# Design review: a minibinder against Rhizobium VapC

This site on the Rhizobium ribonuclease VapC posed a mixed chemical problem. Its helices presented aromatic and aliphatic side chains beside charged ones, so a 63-residue minibinder had to cover nonpolar surface while leaving the charges paired or open to water. All structures and outcomes here were computed, and none was tested experimentally.

Target sequence: MRVIDSSAWIEWLTKSAAGTRLQAEIPERDQCIVPTIVQLELSKWLAREKDEEAVDSFIAYTATCMVVSLDTTLARRAAEISAAHKLATADAIIYATAERHDADILTCDAHFKDLERVIYIDKKD

Starting binder: MALSREERIERAKRQFERLAAEAAELDDEEDIRAVFRRALENGEPGYFSMMFFEDAVLKSKKQ

Here is the predicted structure of the unmutated complex.
């Protein structure tokens, strides 16, 4: 099981140098956990940088994965993680989601770099 | 009337699943890529979506 963070989605979808390197780490759909906060962030980014058809396609693809909503227990744990690791709210929700499902996190965001469960791909390599 | 957001998402999902199923019958990477090229030429999802769906299917064929 693996969570793809919003930063890694963006690199993969744009076919950047980092996106090319992280392609081998992209899980199969049935092993891919999608927090709804990632759907929110990607919907905003895709609507701005591409178009509504791109948003629709991303939502459709991720609907074939394991979509995880923010529930009360997850929200409480994310608050603890945010405080403990000084993560922004979105990143803390992503981390808590991975923790609940005993999953790792694929990311290009350096805020995750030294945390457990993290596969970090540096955008500048 | 234009399709609702939910109807567009459901259409995109069925389209991805159909193309993925068609590609699943193929072993050769060039034949798989041709499925998505033909869909794009036929006016199916735009270039971005087709490239994304293609990459997702080719990932699942990896050893």
């Amino acid at each position: 099981m693996r969570v793809i963070d919003s930063s890694a989605w963006i690199e993969w979808l744009t076919k950047s140098a980092a996106g090319t390197r992280l392609q081998a780490e992209i899980p199969e759909r049935d092993q891919c956990i999608v927090p709804t906060i990632v759907q929110l962030e990607l919907s905003k980014w895709l609507a701005r940088e591409k178009d509504e058809e791109a948003v629709d396609s991303f939502i459709a693809y991720t609907a074939t994965c394991m979509v995880v909503s923010l529930d009360t227990t997850l929200a409480r744990r994310a608050a603890e993680i945010s405080a403990a690791h000084k993560l922004a709210t979105a990143d803390a929700i992503i981390y808590a989601t991975a923790e609940r499902h005993d999953a790792d996190i694929l990311t290009c965001d350096a805020h995750f770099k030294d945390l457990e469960r993290v596969i970090y791909i540096d955008k500048k390599d | 009337m234009a399709l609702s957001r939910e109807e567009r998402i459901e259409r995109a999902k069925r389209q991805f699943e159909r193309l993925a199923a068609e590609a699943a019958e193929l072993d050769d990477e060039e034949d798989i890529r041709a499925v998505f090229r033909r869909a794009l030429e036929n006016g199916e999802p735009g270039y971005f979506s087709m490239m994304f769906f293609e990459d997702a299917v080719l990932k699942s064929k990896k050893q």

Each mutant was built on and compared with the working design, the best up to that point. Residues belong to the binder unless marked as the target's.

## R8K+F16Y

R8K+F16Y seemed to diminish predicted affinity. Arg8 had formed a salt bridge with target Asp56, and Phe16 had rested against target Arg29 and Tyr61. Lysine kept the charge and tyrosine the ring, yet the mutant could not be placed reliably, and neither change could be singled out.

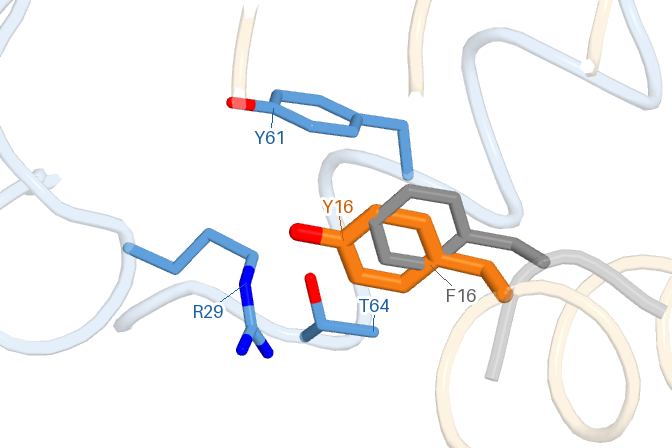
F16Y near target Arg29, Tyr61 and Thr64, with the old side chain gray, the new one orange and target residues blue. The close-ups each come from a single predicted structure, whose polar contacts are dashed; the text counts only contacts that most of the models share.

## K13M+F48N

Grafting K13M+F48N onto the working design loosened its modelled grip. Lys13 had lain against target Thr64, and Phe48 among target Leu13, Leu46, Lys50 and Ala54. The new arrangement was uncertain, but a small, polar asparagine probably suited that largely nonpolar pocket poorly.

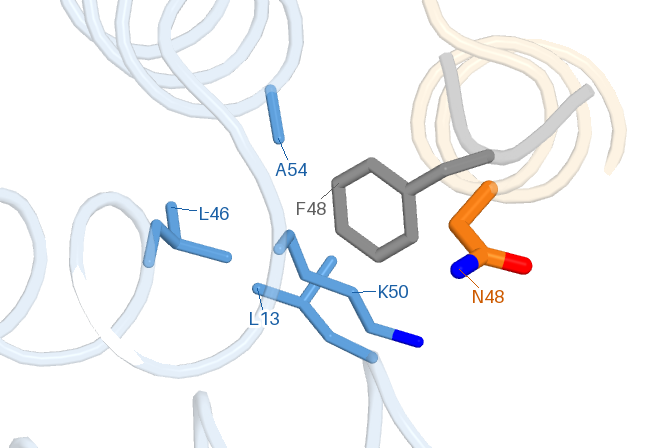
F48N with target Leu13, Leu46, Lys50 and Ala54.

## G46T+F48Y+F52I

For predicted binding, G46T+F48Y+F52I was harmful. The backbone of loop residue Gly46 had hydrogen-bonded to target Glu53, while Phe52 had nestled among target Trp9, Trp12, Leu13, Phe58 and Tyr61. No dependable complex emerged. A stiffer loop, a hydroxyl in the Phe48 pocket or the missing ring at 52 could each have contributed.

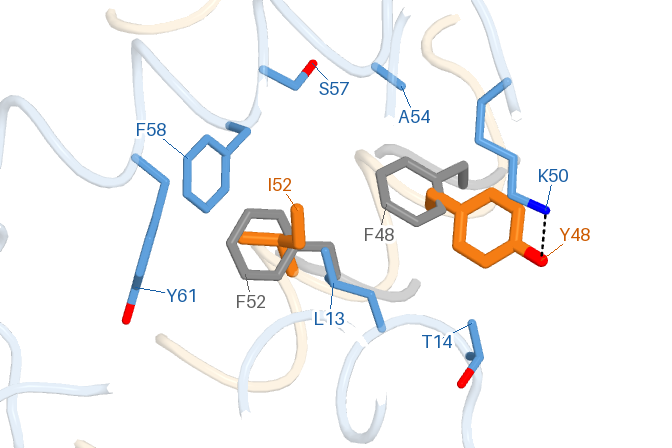
F52I and F48Y near target Leu13, Lys50, Phe58 and Tyr61.

## R5F+R8K

The computed call on R5F+R8K: worse. In the first helix, Arg5 had grazed target Asp56, the salt-bridge partner of Arg8. The mutant's placement was unresolved, though removing both guanidinium groups plausibly left that carboxylate less well paired.

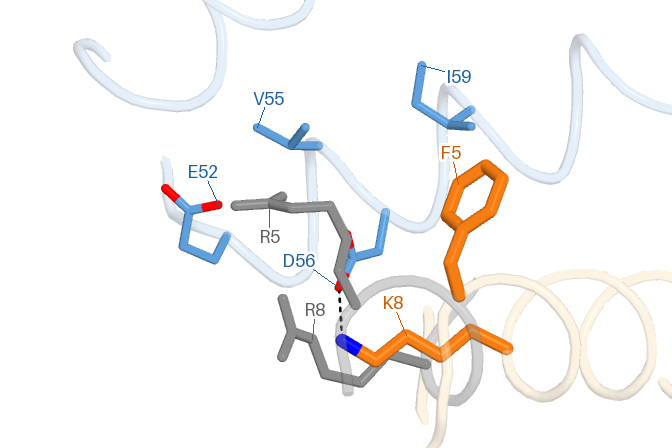
R8K and R5F near target Glu52, Val55, Asp56 and Ile59.

## K13E+A56L

It would seem that K13E+A56L left predicted affinity lower. Lys13 had met target Thr64, and Ala56, in the third helix, had sat against target Tyr61. Without a trustworthy structure, the charge reversal and the added bulk were both possible causes.

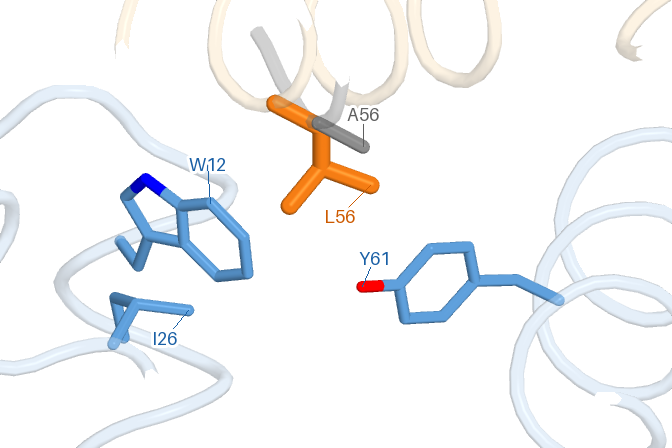
A56L with target Trp12, Ile26 and Tyr61.

## K13N+A56V

K13N+A56V appeared to reduce modelled affinity, so the starting sequence remained the working design. The fate of the contacts with target Thr64 and Tyr61 was unclear. Asparagine and valine both favor helices less than the residues they replaced, which may have mattered.

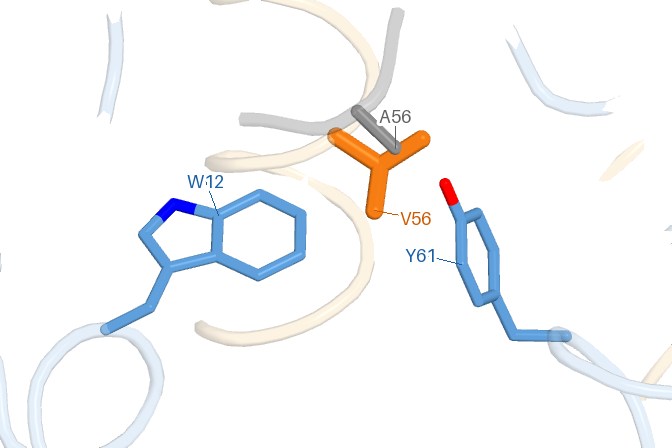
A56V beside target Trp12 and Tyr61.

## E17L+N42R+K59N

Adding E17L+N42R+K59N greatly improved the predicted grip, and this mutant became the working design. Glu17 had only brushed target Thr64, whereas Leu17 packed against it, and Lys13 gained contact with target Ala60. Position 42, in the second helix, had no lasting target contact before or after. Asn59 gave up the hydrogen bonds from Lys59 to the backbone of target Ala24 and Ile26, keeping only faint contacts. Better nonpolar packing along the first helix was a plausible explanation, although no mutation was isolated.

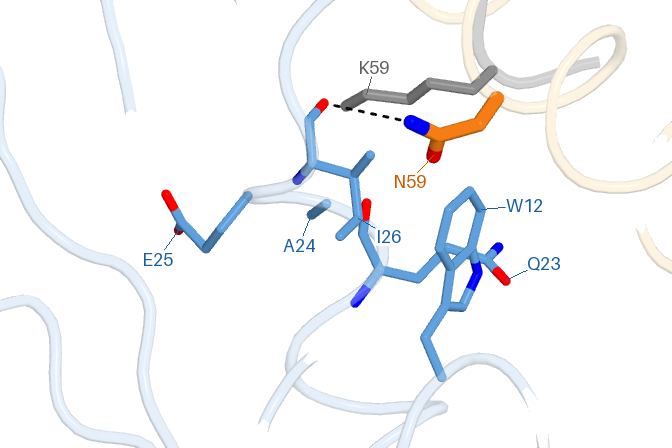
K59N near target Trp12, Gln23, Ala24 and Ile26.

## F48I+F53Y

For modelled binding, F48I+F53Y was very harmful. Ile48 no longer engaged the pocket that Phe48 had filled. Tyr53 kept the packing of Phe53 against target Ser57, hydrogen-bonded to that residue's backbone and reached target Tyr61. Those gains apparently could not offset the vacated pocket.

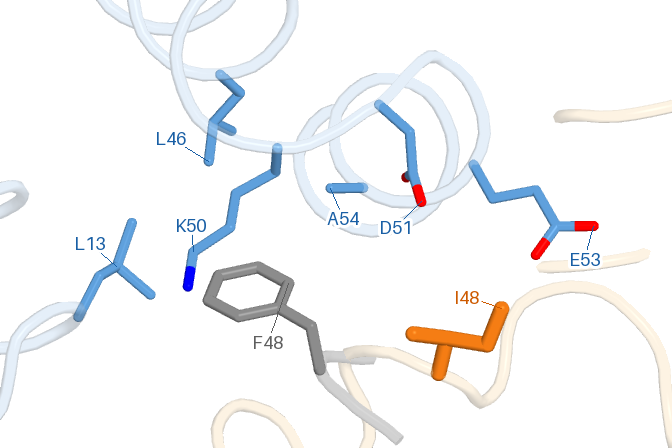
F48I with target Leu13, Leu46, Lys50 and Ala54.

## R8E+F16P

The predicted verdict on R8E+F16P: far worse. No reliable binding mode was found. Glutamate presumably turned the attraction to target Asp56 into repulsion, while proline removed the ring beside target Arg29 and Tyr61 and may have distorted the first helix.

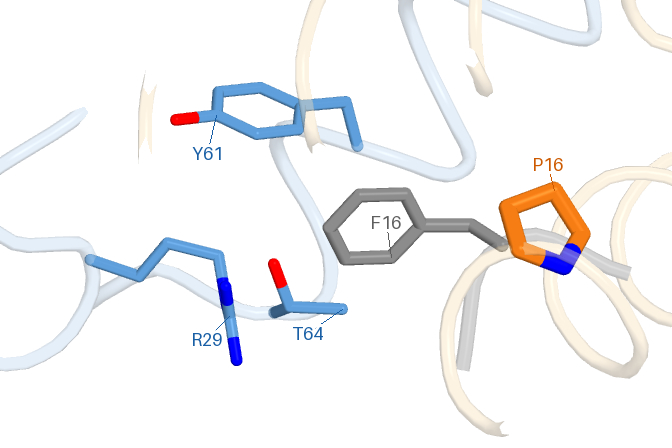
F16P near target Arg29, Tyr61 and Thr64.

## I9A+K13E

I9A+K13E appeared to leave computed affinity much lower. Ile9 had covered target Asp56, Ile59 and Ala60, and Lys13 had spanned target Ala60 and Thr64. The mutant's geometry was uncertain, but both replacements offered less hydrocarbon to this target helix, and glutamate brought negative charge toward an already acidic face.

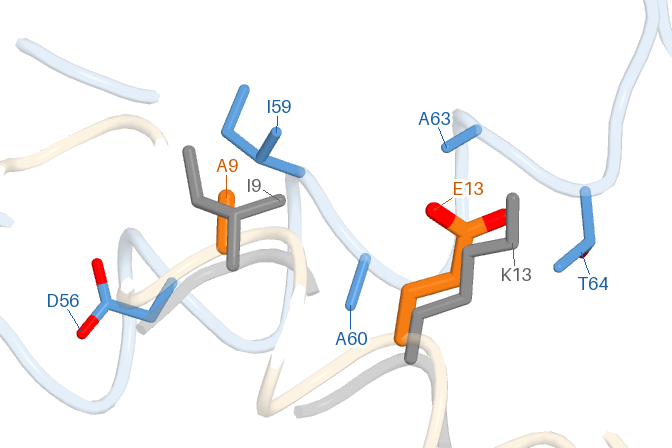
I9A and K13E along target Asp56, Ile59, Ala60 and Thr64.

## I9D+L17D+N59L

I9D+L17D+N59L seemed to diminish predicted affinity sharply, and no credible complex resulted. Aspartates replaced the nonpolar side chains facing target Ile59, Ala60 and Thr64, probably at a cost in both packing and desolvation. Leucine also removed the Asn59 amide, which had skimmed target Trp12, Gln23 and Ile26.

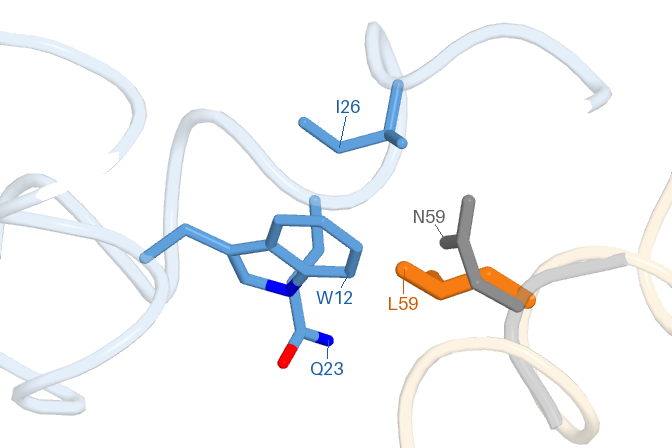
N59L with target Trp12, Gln23 and Ile26.

## R8Y+F16L+N59T

Grafting R8Y+F16L+N59T onto the working design greatly loosened its predicted grip. Tyrosine could not reproduce the salt bridge to target Asp56, and leucine offered no flat ring to target Arg29 and Tyr61. With the mutant's position in doubt, these likely costs could not be separated from the change at the lightly engaged Asn59.

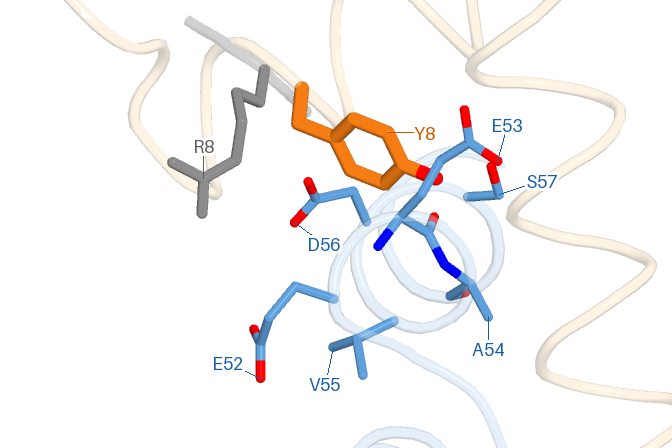
R8Y, laid onto the earlier design's pose, near target Glu53, Asp56 and Ser57.

## S4T+F52L+K62R

For computed binding, S4T+F52L+K62R was severely damaging. Unlike Phe52, Leu52 missed target Trp9 and Trp12 and only grazed target Leu13, Ser57, Phe58 and Tyr61. Position 4 stayed off the interface, and position 62 kept its glancing contact with target Gln23. Loss of aromatic packing was the likeliest cause, despite added contacts from Phe16, Met51 and Asn59.

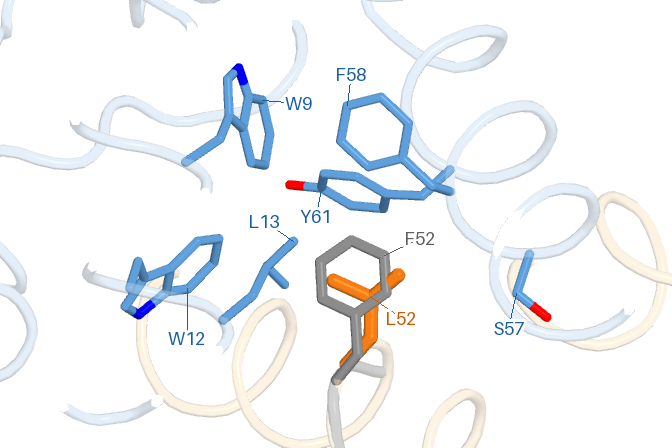
F52L among target Trp9, Trp12, Leu13, Phe58 and Tyr61.

## Q15I+K62R

The modelled call on Q15I+K62R: better, and both mutations were carried forward. Position 15 made no persistent target contact as either residue, and Arg62, like the lysine, merely brushed target Gln23. Arg5 gained a salt bridge with target Asp56, but contacts at the mutated positions did not explain the improvement. The result also made K62R an unlikely culprit in the preceding mutant.

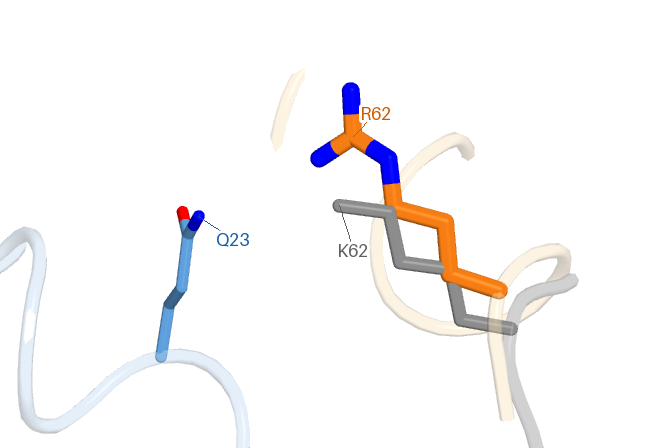
K62R beside target Gln23.

## F53N+N59H

It would seem that F53N+N59H left predicted affinity far lower. Phe53 had leaned on target Ser57, and in this working design Asn59 had hydrogen-bonded to the backbone of target Gln23. Either interaction may have suffered, but the mutant's structure was too uncertain to tell.

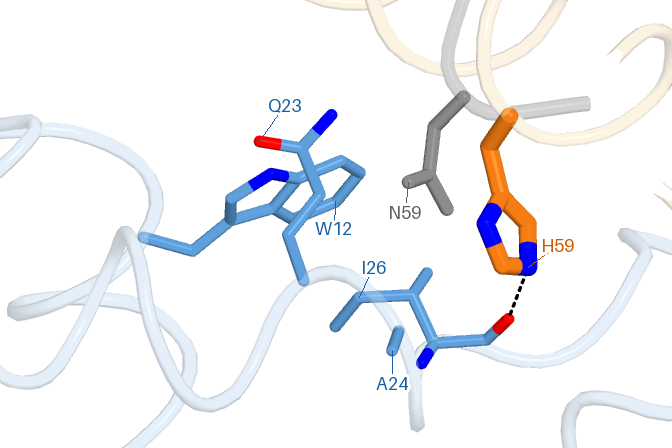
N59H near target Trp12, Gln23, Ala24 and Ile26.

## F48E+S49V+A56F

F48E+S49V+A56F seemed to cut modelled affinity steeply. Glu48 lost the pocket packing and only skirted target Lys50 and Asp51. Val49 lay against target Glu53 and Ser57 without the hydrogen bond that Ser49 had made to the latter. Phe56 extended beyond target Tyr61 to target Trp12 and Leu13, while Phe52 lost target Trp9 and Phe58, suggesting that the new ring crowded its neighbor.

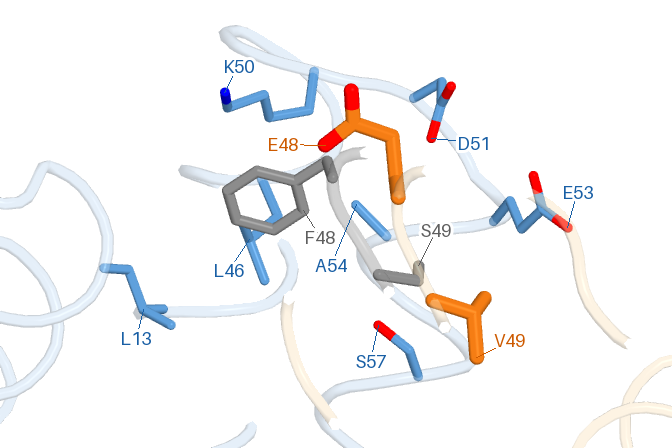
F48E and S49V near target Lys50, Asp51, Glu53 and Ser57.

## A12V+F16P+L17V

Putting A12V+F16P+L17V into the working design left its predicted grip far looser. Ala12 had lightly met target Asp56, Ser57 and Ala60, Phe16 had covered target Arg29 and Tyr61, and Leu17 had rested on target Thr64. The mutant found no well-defined position. Proline within the first helix was again a likely cause, though the two valines may also have strained that helix.

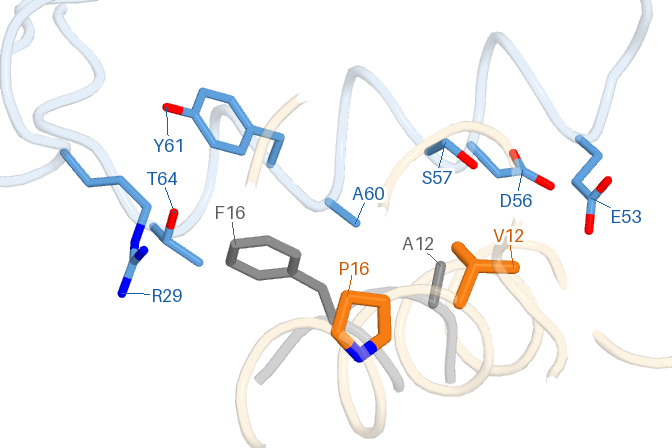
A12V and F16P near target Arg29, Ser57, Ala60 and Tyr61.

## P45M+D55S

For predicted binding, P45M+D55S was beneficial, and the pair joined the working design. Ser55 replaced the salt bridge from Asp55 to target Lys15 with a hydrogen bond. Met45, like the loop proline before it, scarcely met target Glu53, and Arg8 added packing against target Asp56. A freer loop or a lower desolvation cost might have helped, but the contacts did not settle the cause.

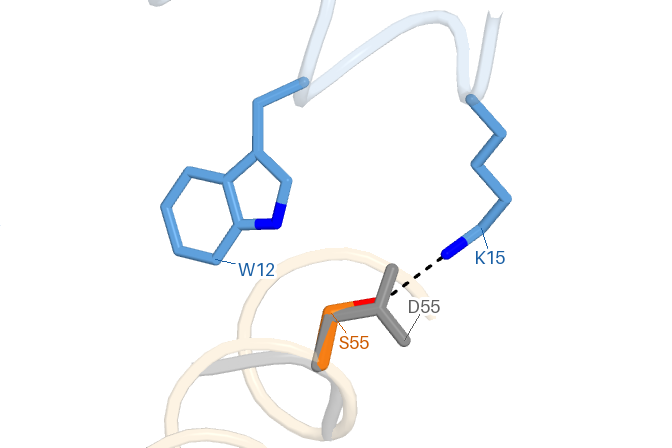
D55S beside target Trp12 and Lys15.

## R8S+I9Y+M51W

The computed call on R8S+I9Y+M51W: worse. Ser8 lost the salt bridge to target Asp56, and Tyr9 kept target Asp56 and Ile59 but missed target Ala60. Where Met51 had only brushed target Lys15, Trp51 lay against target Trp12, Leu13 and Lys15, and the Ser55 hydrogen bond moved from target Lys15 to target Trp12. The losses along the first helix probably outweighed the new packing.

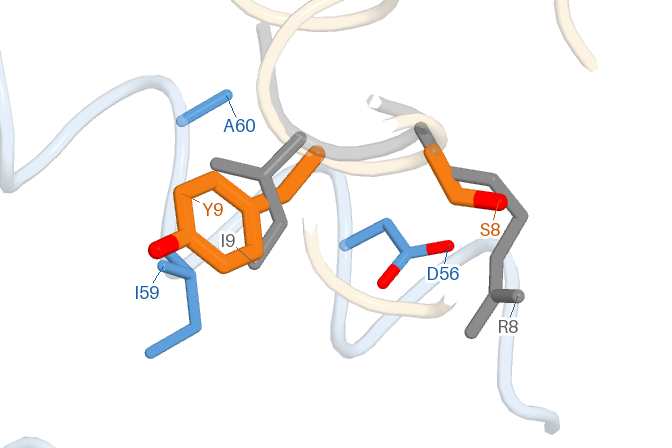
I9Y and R8S along target Asp56, Ile59 and Ala60.

## The final design and the target's preferences

The best design carried Q15I+E17L+N42R+P45M+D55S+K59N+K62R and ranked far above the starting binder in the predictions.

Final binder: MALSREERIERAKRIFLRLAAEAAELDDEEDIRAVFRRALERGEMGYFSMMFFESAVLNSKRQ

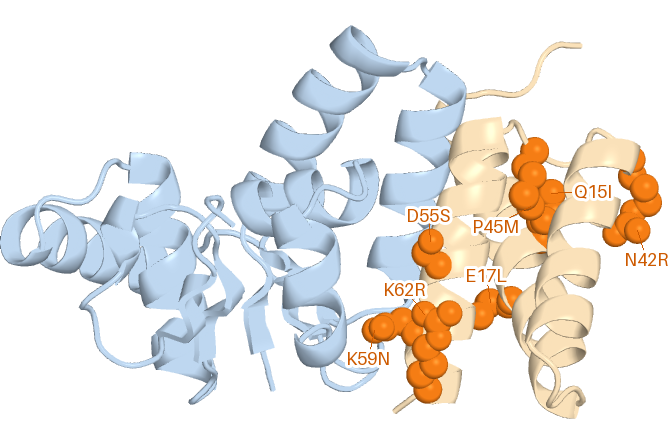
The whole final complex, with the target pale blue, the binder pale orange and the side chains that differ from the start as orange spheres.

The predictions favored an interface built around phenylalanines. Phe48 filled the pocket formed by target Leu13, Leu46, Lys50 and Ala54, Phe52 met target Trp9, Leu13, Phe58 and Tyr61, and Phe16 covered target Arg29 and Tyr61, with Phe53 alongside on target Ser57. Every mutant that replaced one of them ranked lower, even with tyrosine or an aliphatic residue. Because mutations always came in groups, the preference at any single position remained an inference.

Along the first helix, the models favored arginine at 8 to pair with target Asp56, and hydrocarbon from Ile9, Lys13 and Leu17 to cover target Ile59, Ala60 and Thr64. Elsewhere they favored small, neutral hydrogen-bonding groups: the Gly46 backbone for target Glu53, Ser49 for target Glu53 and Ser57, Ser55 for target Lys15, and Asn59 for the backbone of target Gln23. Ser60 and Gln63 also hydrogen-bonded to target Glu28 and the backbone of target Ile26, respectively, but were never varied. The predictions argued against acidic residues at 8, 9, 13, 17 or 48, proline within the first helix, and side chains bulkier than alanine at 56.